Scientist: The target is a carboxypeptidase regulatory-like domain-containing protein from Planctomycetia: MLRRTLIALLFLIPLGFTGCGSGNPHLHGKVTFTDGTPLDKGSVCFLKEGYLARGQIKSDGSYEVGSLEENDGLPPGTYQVYIDGATVEDTRSPTGTSPMLDADMTKPETSGLTVTVPVDNGTLDITVKKPKKK

The starting design is a 70-residue minibinder: SNSLEYRKRQIRQRQMKRMVKIMFKVVDKIKDYLLYLAEKKGGMSPNQVYMFAYYLRRALYKIIKRIYSQ

Co-folded model of the target and the binder:
């Protein structure tokens, strides 16, 4: 009884061995507006001393961060966070697009968002603001 | 034997890690030069330079992995 239980636990340990301790911390989360509506366009950007990591935002508002490969995380440290490429088609605009977010959210220096990696549970949820009406 | 094969894998892994460090230094030098050009001549914003460096690092990392996975 106990020996077979220990053998089964030993077979489970190798799965953790392949993922243990050799890579960058992972980071994922969701981007939503203040009313809970998901942002479904653009990418979440993480900038530290000229080093950029990114995660494309999916239709449900979720993102997963990659630096060298998809979903491989990012090096530890403190990052400025911003959203790039959150626009919609707008034929009334000179550029054919209009922003989905307040302009402050689209630049690392104005977003007011920072994160220190590693994050507990590898999760960072972001709330964004719509453009100012003015 | 198995110990020789294990030692060869460790050497290859160290070589790959060293090449990735060299790649980071080269990309950082390119980034700094492009930031200098952007300040002096305009054309690119700092964030566009960071984006270019991001894609360049990923492309070079893919090549390095292919070389050292053989």
């Amino acid at each position: 009884m106990l020996r077979r239980t220990l053998i089964a636990l030993l077979f489970l340990i190798p799965l953790g061995f392949t993922g243990c301790g050799s890579g960058n911390p992972h980071l994922h989360g969701k981007v939503t507006f203040t009313d809970g509506t998901p942002l479904d366009k653009g990418s979440v950007c993480f900038l530290k001393e000229g080093y950029l990591a990114r995660g494309q935002i999916k239709s449900d508002g979720s993102y997963e961060v990659g630096s060298l490969e998809e979903n491989d995380g990012l090096p530890p440290g403190t990052y400025q966070v911003y959203i790039d490429g959150a626009t919609v088609e707008d034929t009334r605009s000179p550029t054919g697009t209009s922003p989905m977010l307040d302009a402050d959210m689209t630049k690392p220096e104005t977003s007011g968002l920072t994160v220190t990696v590693p994050v507990d549970n590898g999760t960072l949820d972001i709330t964004v603001k719509k453009p100012k009406k003015k | 034997s198995n110990s020789l094969e294990y030692r060869k894998r460790q050497i290859r892994q160290r070589q790959m890690k060293r090449m990735v460090k060299i790649m980071f230094k080269v990309v950082d030098k390119i980034k700094d030069y492009l930031l200098y050009l952007a300040e002096k001549k305009g054309g690119m914003s700092p964030n566009q330079v960071y984006m270019f460096a991001y894609y360049l690092r990923r492309a070079l990392y893919k090549i390095i992995k292919r070389i050292y996975s053989q």

How does it sit?

Colleague: The structures and changes in binding described here are all predictions, with nothing measured. The binder's second helix supplies most of the interface. Its Tyr50, Met51 and Tyr54 lie across the target's strands around Leu47 and Leu52, while its Arg58, Tyr61 and Lys65 meet the target loop carrying Leu68 and Glu69. From the first helix, Phe24 touches target Leu68 and Lys31 touches target Gly50.

Scientist: What happens with Tyr55 to Met, Arg57 to Leu and Arg58 to Phe in the binder?

Colleague: Predicted affinity is much lower. Originally, Tyr55 hydrogen-bonds to target Arg54, Arg57 rests against target Tyr51, and Arg58 bonds to the backbone of target Glu69. The nonpolar replacements probably forfeit those bonds, but the candidate cannot be placed reliably.

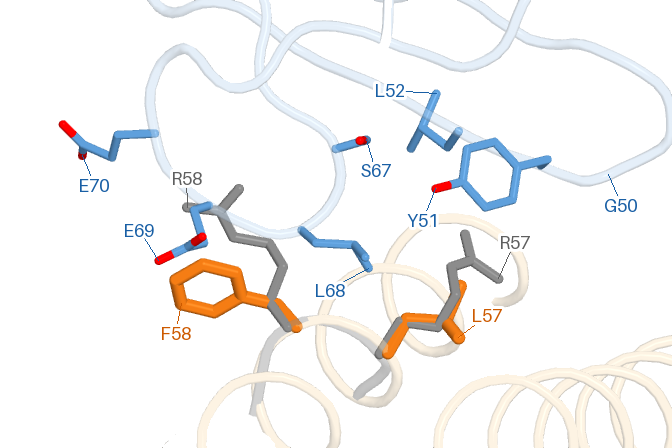
Arg58 to Phe and Arg57 to Leu, overlaid on the starting pose near target Tyr51, Leu68 and Glu69, with old side chains gray, new ones orange and target residues blue. In every panel, a dashed line is a polar contact in that particular model; the text follows the consensus of the predictions, so the two can differ.

Scientist: And Lys31 to Arg, Met51 to Leu and Tyr54 to Phe?

Colleague: This candidate has higher predicted affinity and becomes the current lead. Arg31 adds a hydrogen bond to the backbone of target Gly50. Leu51 keeps methionine's contacts with target Leu52 and Arg54, and Phe54 keeps tyrosine's with target Leu52, Ala53, Arg54 and Ser67. The added bond, a less flexible leucine or shedding a hydroxyl could each help, and all three substitutions carry forward.

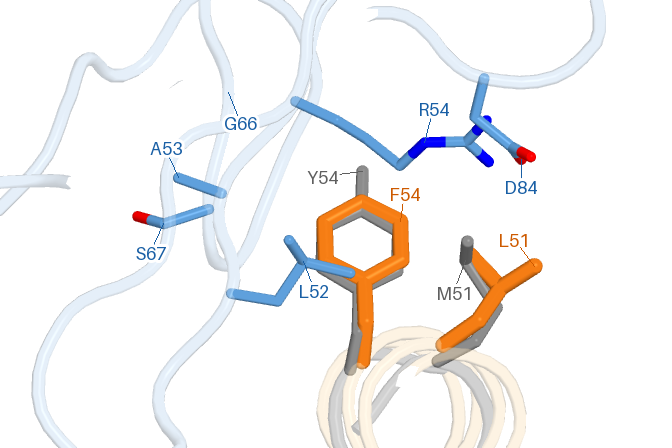
Tyr54 to Phe and Met51 to Leu, beside target Leu52, Ala53 and Arg54.

Scientist: What about Arg31 to His, Leu51 to Phe and Arg57 to Tyr?

Colleague: They give far lower predicted affinity, with no trustworthy pose. Histidine may not reach the backbone of target Gly50, and rigid rings may fit poorly where Leu51 meets target Leu52 and Arg57 meets target Tyr51 and Leu68.

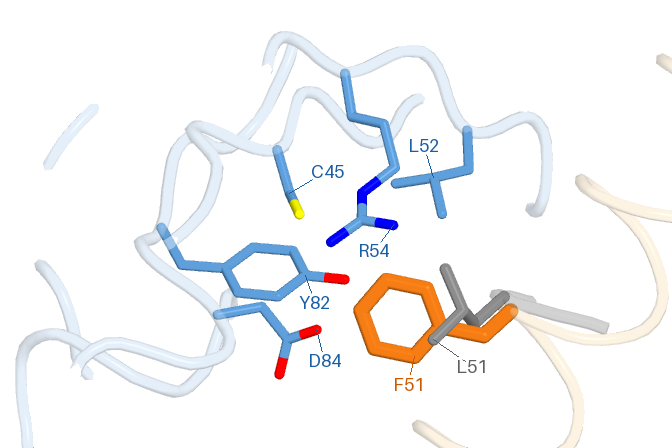
Leu51 to Phe, overlaid on the lead's pose near target Leu52, Arg54 and Tyr82.

Scientist: How do Arg31 to Asn and Phe54 to Met fare?

Colleague: Predicted affinity ends up much lower. Asn31 keeps the bond to target Gly50 but loses the packing, and Met54 loses target Ala53 and Ser67, suggesting that it covers less than a ring. The binder also shifts, its Arg58 trading target Glu69 for the backbone of target Gly66.

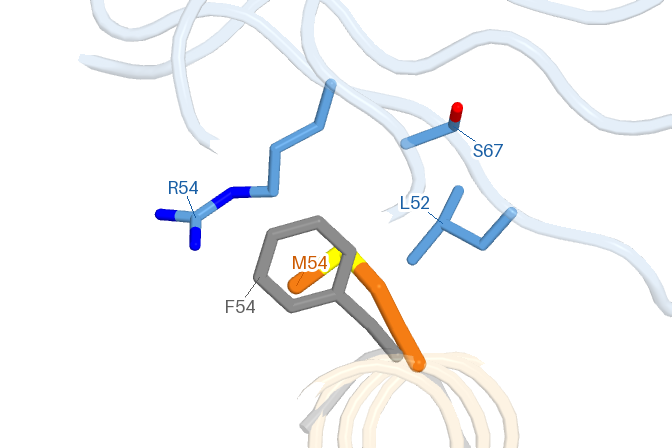
Phe54 to Met near target Leu52, Arg54 and Ser67, with the old binder superposed on the new pose.

Scientist: Suppose we take Phe54 to Tyr and Tyr61 to Asn?

Colleague: The pair is far lower in predicted affinity, and its placement is uncertain. The starting design accommodates Tyr54, so suspicion falls more on Asn61, which removes a broad ring from target Leu68 and Glu69.

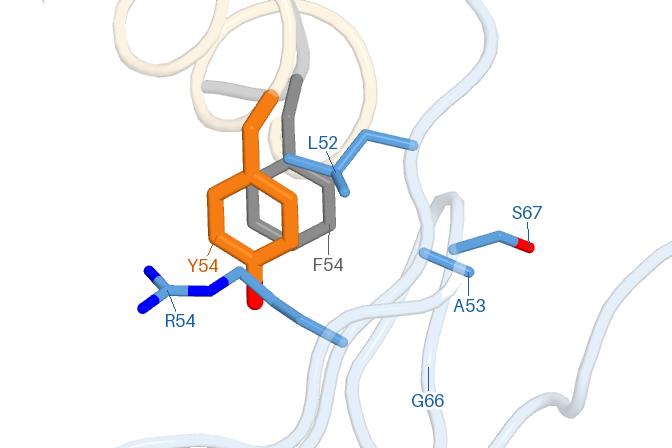
Phe54 to Tyr, overlaid on the lead's pose near target Ala53 and Ser67.

Scientist: What follows from Asn47 to Lys, Tyr50 to Trp and Lys65 to Tyr?

Colleague: Much lower predicted affinity, without a dependable pose. In the current lead, Asn47 touches target Pro108, Tyr50 covers target Leu47, Gly50 and Leu52, and Lys65 forms a salt bridge with target Glu69. Tyrosine cannot replace that charge pairing, which is one plausible cost.

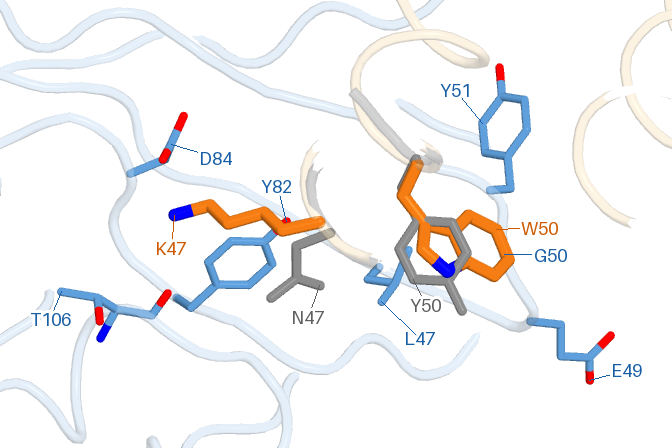
Tyr50 to Trp and Asn47 to Lys, overlaid on the lead's pose near target Leu47 and Tyr82.

Scientist: And Arg31 to Leu, Asn47 to Asp and Arg58 to Phe?

Colleague: Here predicted affinity is far lower, and no clear pose emerges. Leucine and phenylalanine cannot reproduce the arginines' hydrogen bonds to the target backbone at Gly50, Ser67 and Glu69. Asp47 would also bring a charge beside target Pro108.

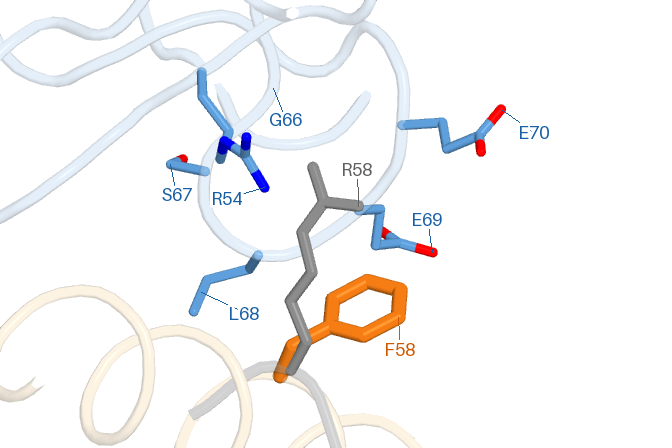
Arg58 to Phe, overlaid on the lead's pose near target Ser67, Leu68 and Glu69.

Scientist: What do Phe24 to Tyr, Leu51 to Gln and Tyr61 to Val do?

Colleague: They leave predicted affinity lower. Tyr24 gains a hydrogen bond to target Tyr51, and Gln51 bonds to target Arg54 and Tyr82. However, the smaller Val61 loses target Glu69, and in the shifted pose binder Tyr50 leaves target Leu52. New hydrogen bonds replace bonds to water, so they may not repay lost packing.

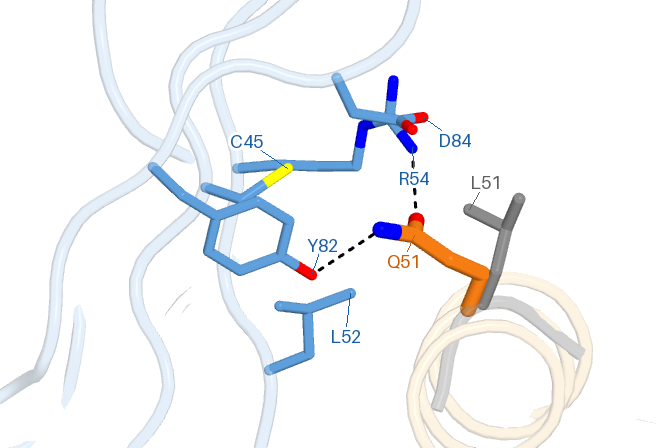
Leu51 to Gln near target Arg54 and Tyr82, with the old binder superposed on the new pose.

Scientist: How about Phe24 to Asn, Arg57 to Glu and Lys65 to Gln?

Colleague: Affinity is predicted to be much lower, with the pose unresolved. Phe24 and Arg57 both lean on target Leu68, so its cover probably thins. The binder also loses positive charge near the target's acidic loop, including the salt bridge partner of target Glu69.

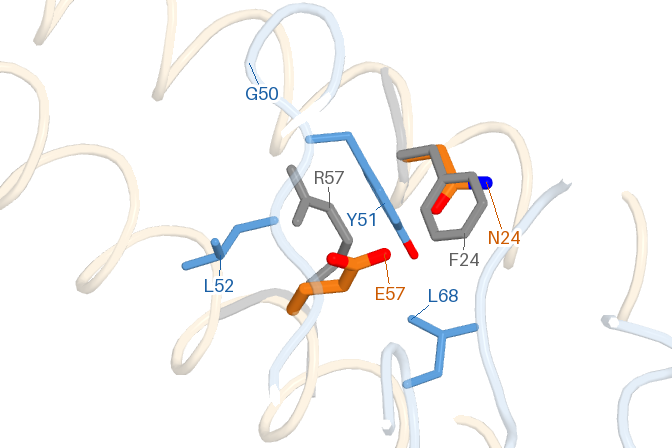
Arg57 to Glu and Phe24 to Asn, overlaid on the lead's pose near target Tyr51 and Leu68.

Scientist: And Arg57 to Lys with Arg58 to Val?

Colleague: That candidate has far lower predicted affinity and no reliable placement. Lysine keeps the charge but lacks arginine's flat end, which may suit target Tyr51. Valine's side chain cannot make Arg58's hydrogen bonds to the target loop, and it favors helices less.

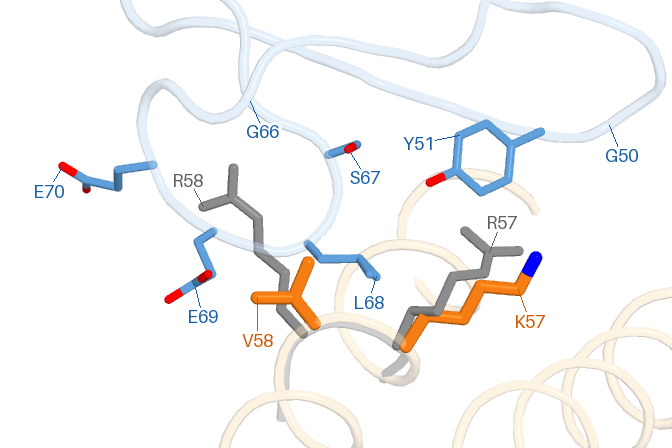
Arg58 to Val and Arg57 to Lys, overlaid on the lead's pose near target Tyr51, Ser67 and Glu69.

Scientist: What of Met23 to Ser, Asn47 to Phe and Arg57 to Asp?

Colleague: Predicted affinity comes out much lower, and the pose is uncertain. Met23 only grazes target Leu68, so likelier causes are a bulky Phe47 near target Pro108 or a short, acidic Asp57 where arginine spans target Tyr51 and Leu68.

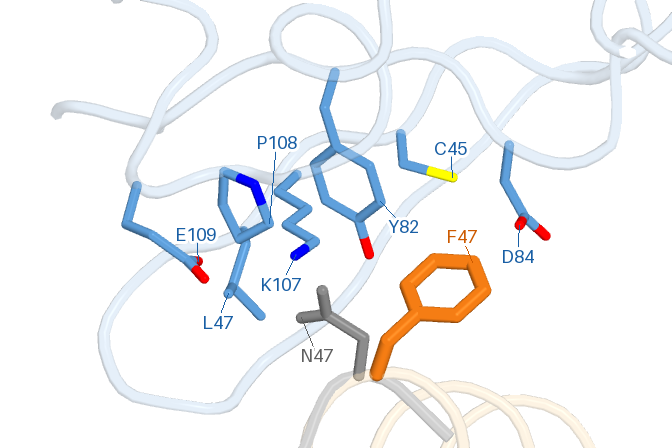
Asn47 to Phe, overlaid on the lead's pose near target Tyr82 and Pro108.

Scientist: What happens with Met23 to Gln, Tyr50 to Trp and Leu51 to Ile?

Colleague: Predicted affinity is about unchanged, so the current lead stays. Trp50 keeps tyrosine's contacts and adds target Pro108, while binder Asn47 leaves that proline to hydrogen-bond with target Tyr82 and Asp84. Ile51 loses target Leu52, and Gln23 makes no lasting contact. Gains and losses may cancel.

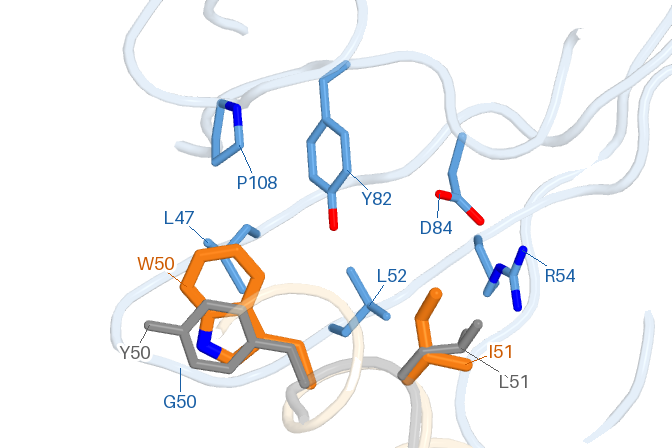
Tyr50 to Trp and Leu51 to Ile, beside target Leu47, Leu52 and Pro108.

Scientist: And Phe24 to Trp with Arg58 to Met?

Colleague: Together they make predicted affinity far lower. Trp24 adds contact with target Tyr51. Met58 still lies against target Leu68 and Glu69 but makes no backbone hydrogen bonds, and binder Lys65 loses its packing against that glutamate. This suggests that the loop needs polar partners as well as cover, though tryptophan could share the blame.

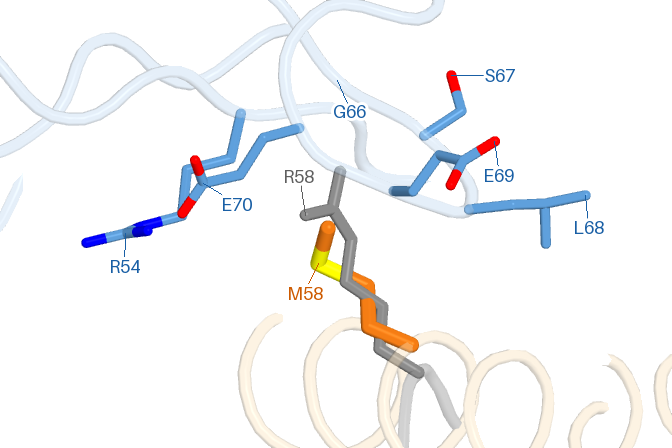
Arg58 to Met, beside target Ser67, Leu68 and Glu69.

Scientist: How do Arg31 to Val and Phe54 to His compare?

Colleague: Their predicted affinity is much lower. The short Val31 no longer engages target Gly50. His54 gains a hydrogen bond to the backbone of target Leu52 but loses target Ala53, so a smaller, polar ring may suit this patch less.

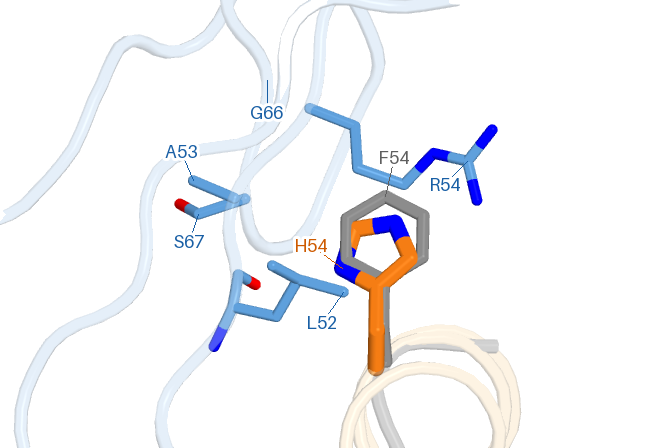
Phe54 to His, beside target Leu52, Ala53 and Arg54.

Scientist: What about Phe24 to His and Asn47 to Gln?

Colleague: Predicted affinity is higher, and this candidate becomes the current lead, with both substitutions carried forward. His24 preserves the contact with target Leu68. Gln47, a methylene longer than asparagine, keeps target Pro108 and also reaches target Tyr82. That reach may explain the gain, although neither substitution appears alone.

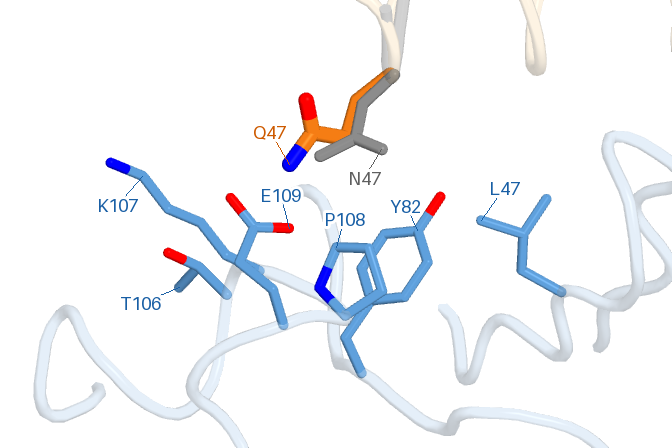
Asn47 to Gln, beside target Tyr82 and Pro108.

Scientist: And Gln47 to Phe with Phe54 to Val?

Colleague: The result is far lower predicted affinity and no convincing pose. Valine is probably too small to span target Leu52 and Ser67 as Phe54 does, while Phe47 puts a rigid ring where flexible glutamine meets target Tyr82 and Pro108.

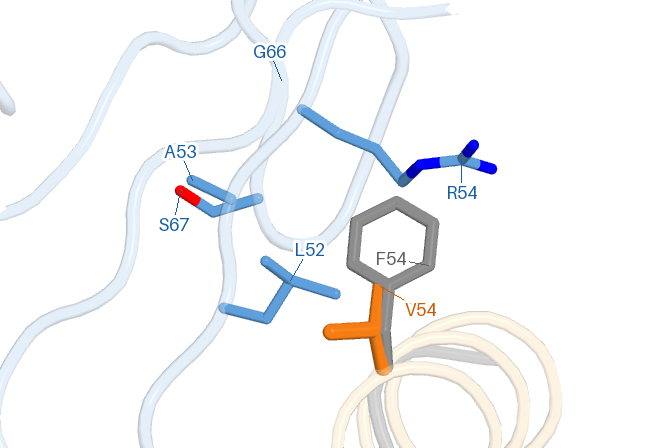
Phe54 to Val, overlaid on the lead's pose near target Leu52, Ala53 and Ser67.

Scientist: What comes of Tyr50 to Glu, Phe54 to Tyr and Tyr61 to Phe?

Colleague: Predicted affinity is much lower, with placement in doubt. Glu50 would set a charge against target Leu47 and Leu52, a likely penalty on a nonpolar surface. The other substitutions only add or remove a hydroxyl, but they may contribute.

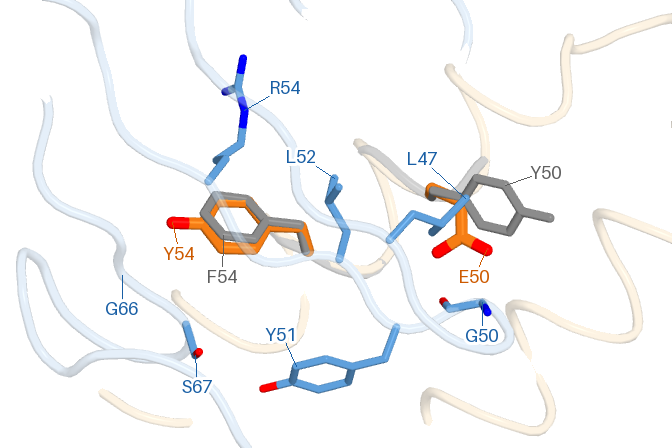
Phe54 to Tyr and Tyr50 to Glu, overlaid on the lead's pose near target Leu47 and Leu52.

Scientist: And His24 to Ile, Phe54 to Leu and Arg58 to Tyr?

Colleague: These give far lower predicted affinity and no reliable pose. Ile24 removes the ring beside target Leu68, Leu54 removes the one over target Ala53, and Tyr58 is unlikely to copy arginine's bond to the backbone of target Glu69. Their effects cannot be separated.

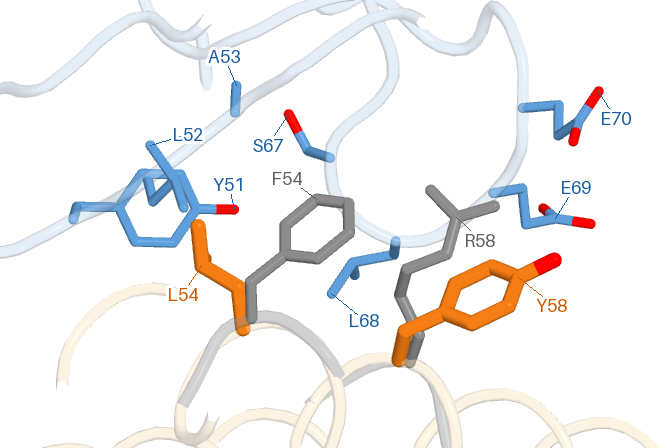
Phe54 to Leu and Arg58 to Tyr, overlaid on the lead's pose near target Ala53, Leu68 and Glu69.

Scientist: Which design is best overall?

Colleague: The one carrying Phe24 to His, Lys31 to Arg, Asn47 to Gln, Met51 to Leu and Tyr54 to Phe: SNSLEYRKRQIRQRQMKRMVKIMHKVVDKIRDYLLYLAEKKGGMSPQQVYLFAFYLRRALYKIIKRIYSQ

Its predicted affinity is far higher than the starting design's, and its interface is modelled with confidence.

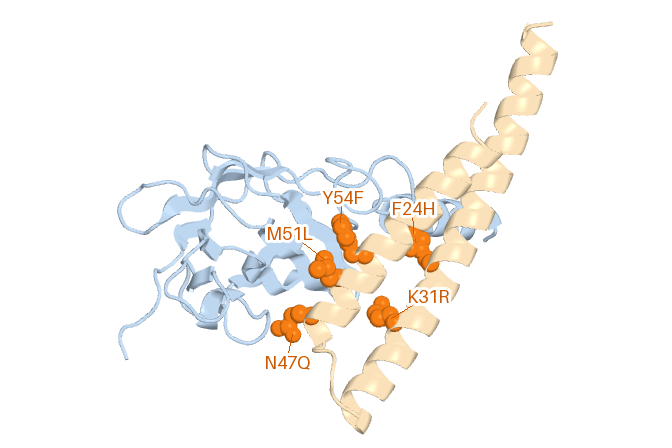
The whole final complex, with the target pale blue, the binder pale orange and side chains that differ from the start as orange spheres.

Scientist: So what does this target want from a binder?

Colleague: Over the target's strands, the predictions favor nonpolar cover from binder Phe54, Leu51 and an aromatic at position 50, where tryptophan also seems tolerated. Around that patch, they favor Arg31 bonding to the backbone of target Gly50, Gln47 reaching target Tyr82 and Pro108, and Tyr55 bonding to target Arg54.

At the target's Leu68 and Glu69, they favor rings at binder positions 24 and 61, along with long, positive side chains: Arg57 for packing, Arg58 for backbone hydrogen bonding and Lys65 for the salt bridge.

They weigh against replacing the binder's arginines at 31, 57 and 58, putting acids at 50 or 57, or shrinking the rings at 54 and 61. Because every candidate combines substitutions, each of these preferences remains an inference.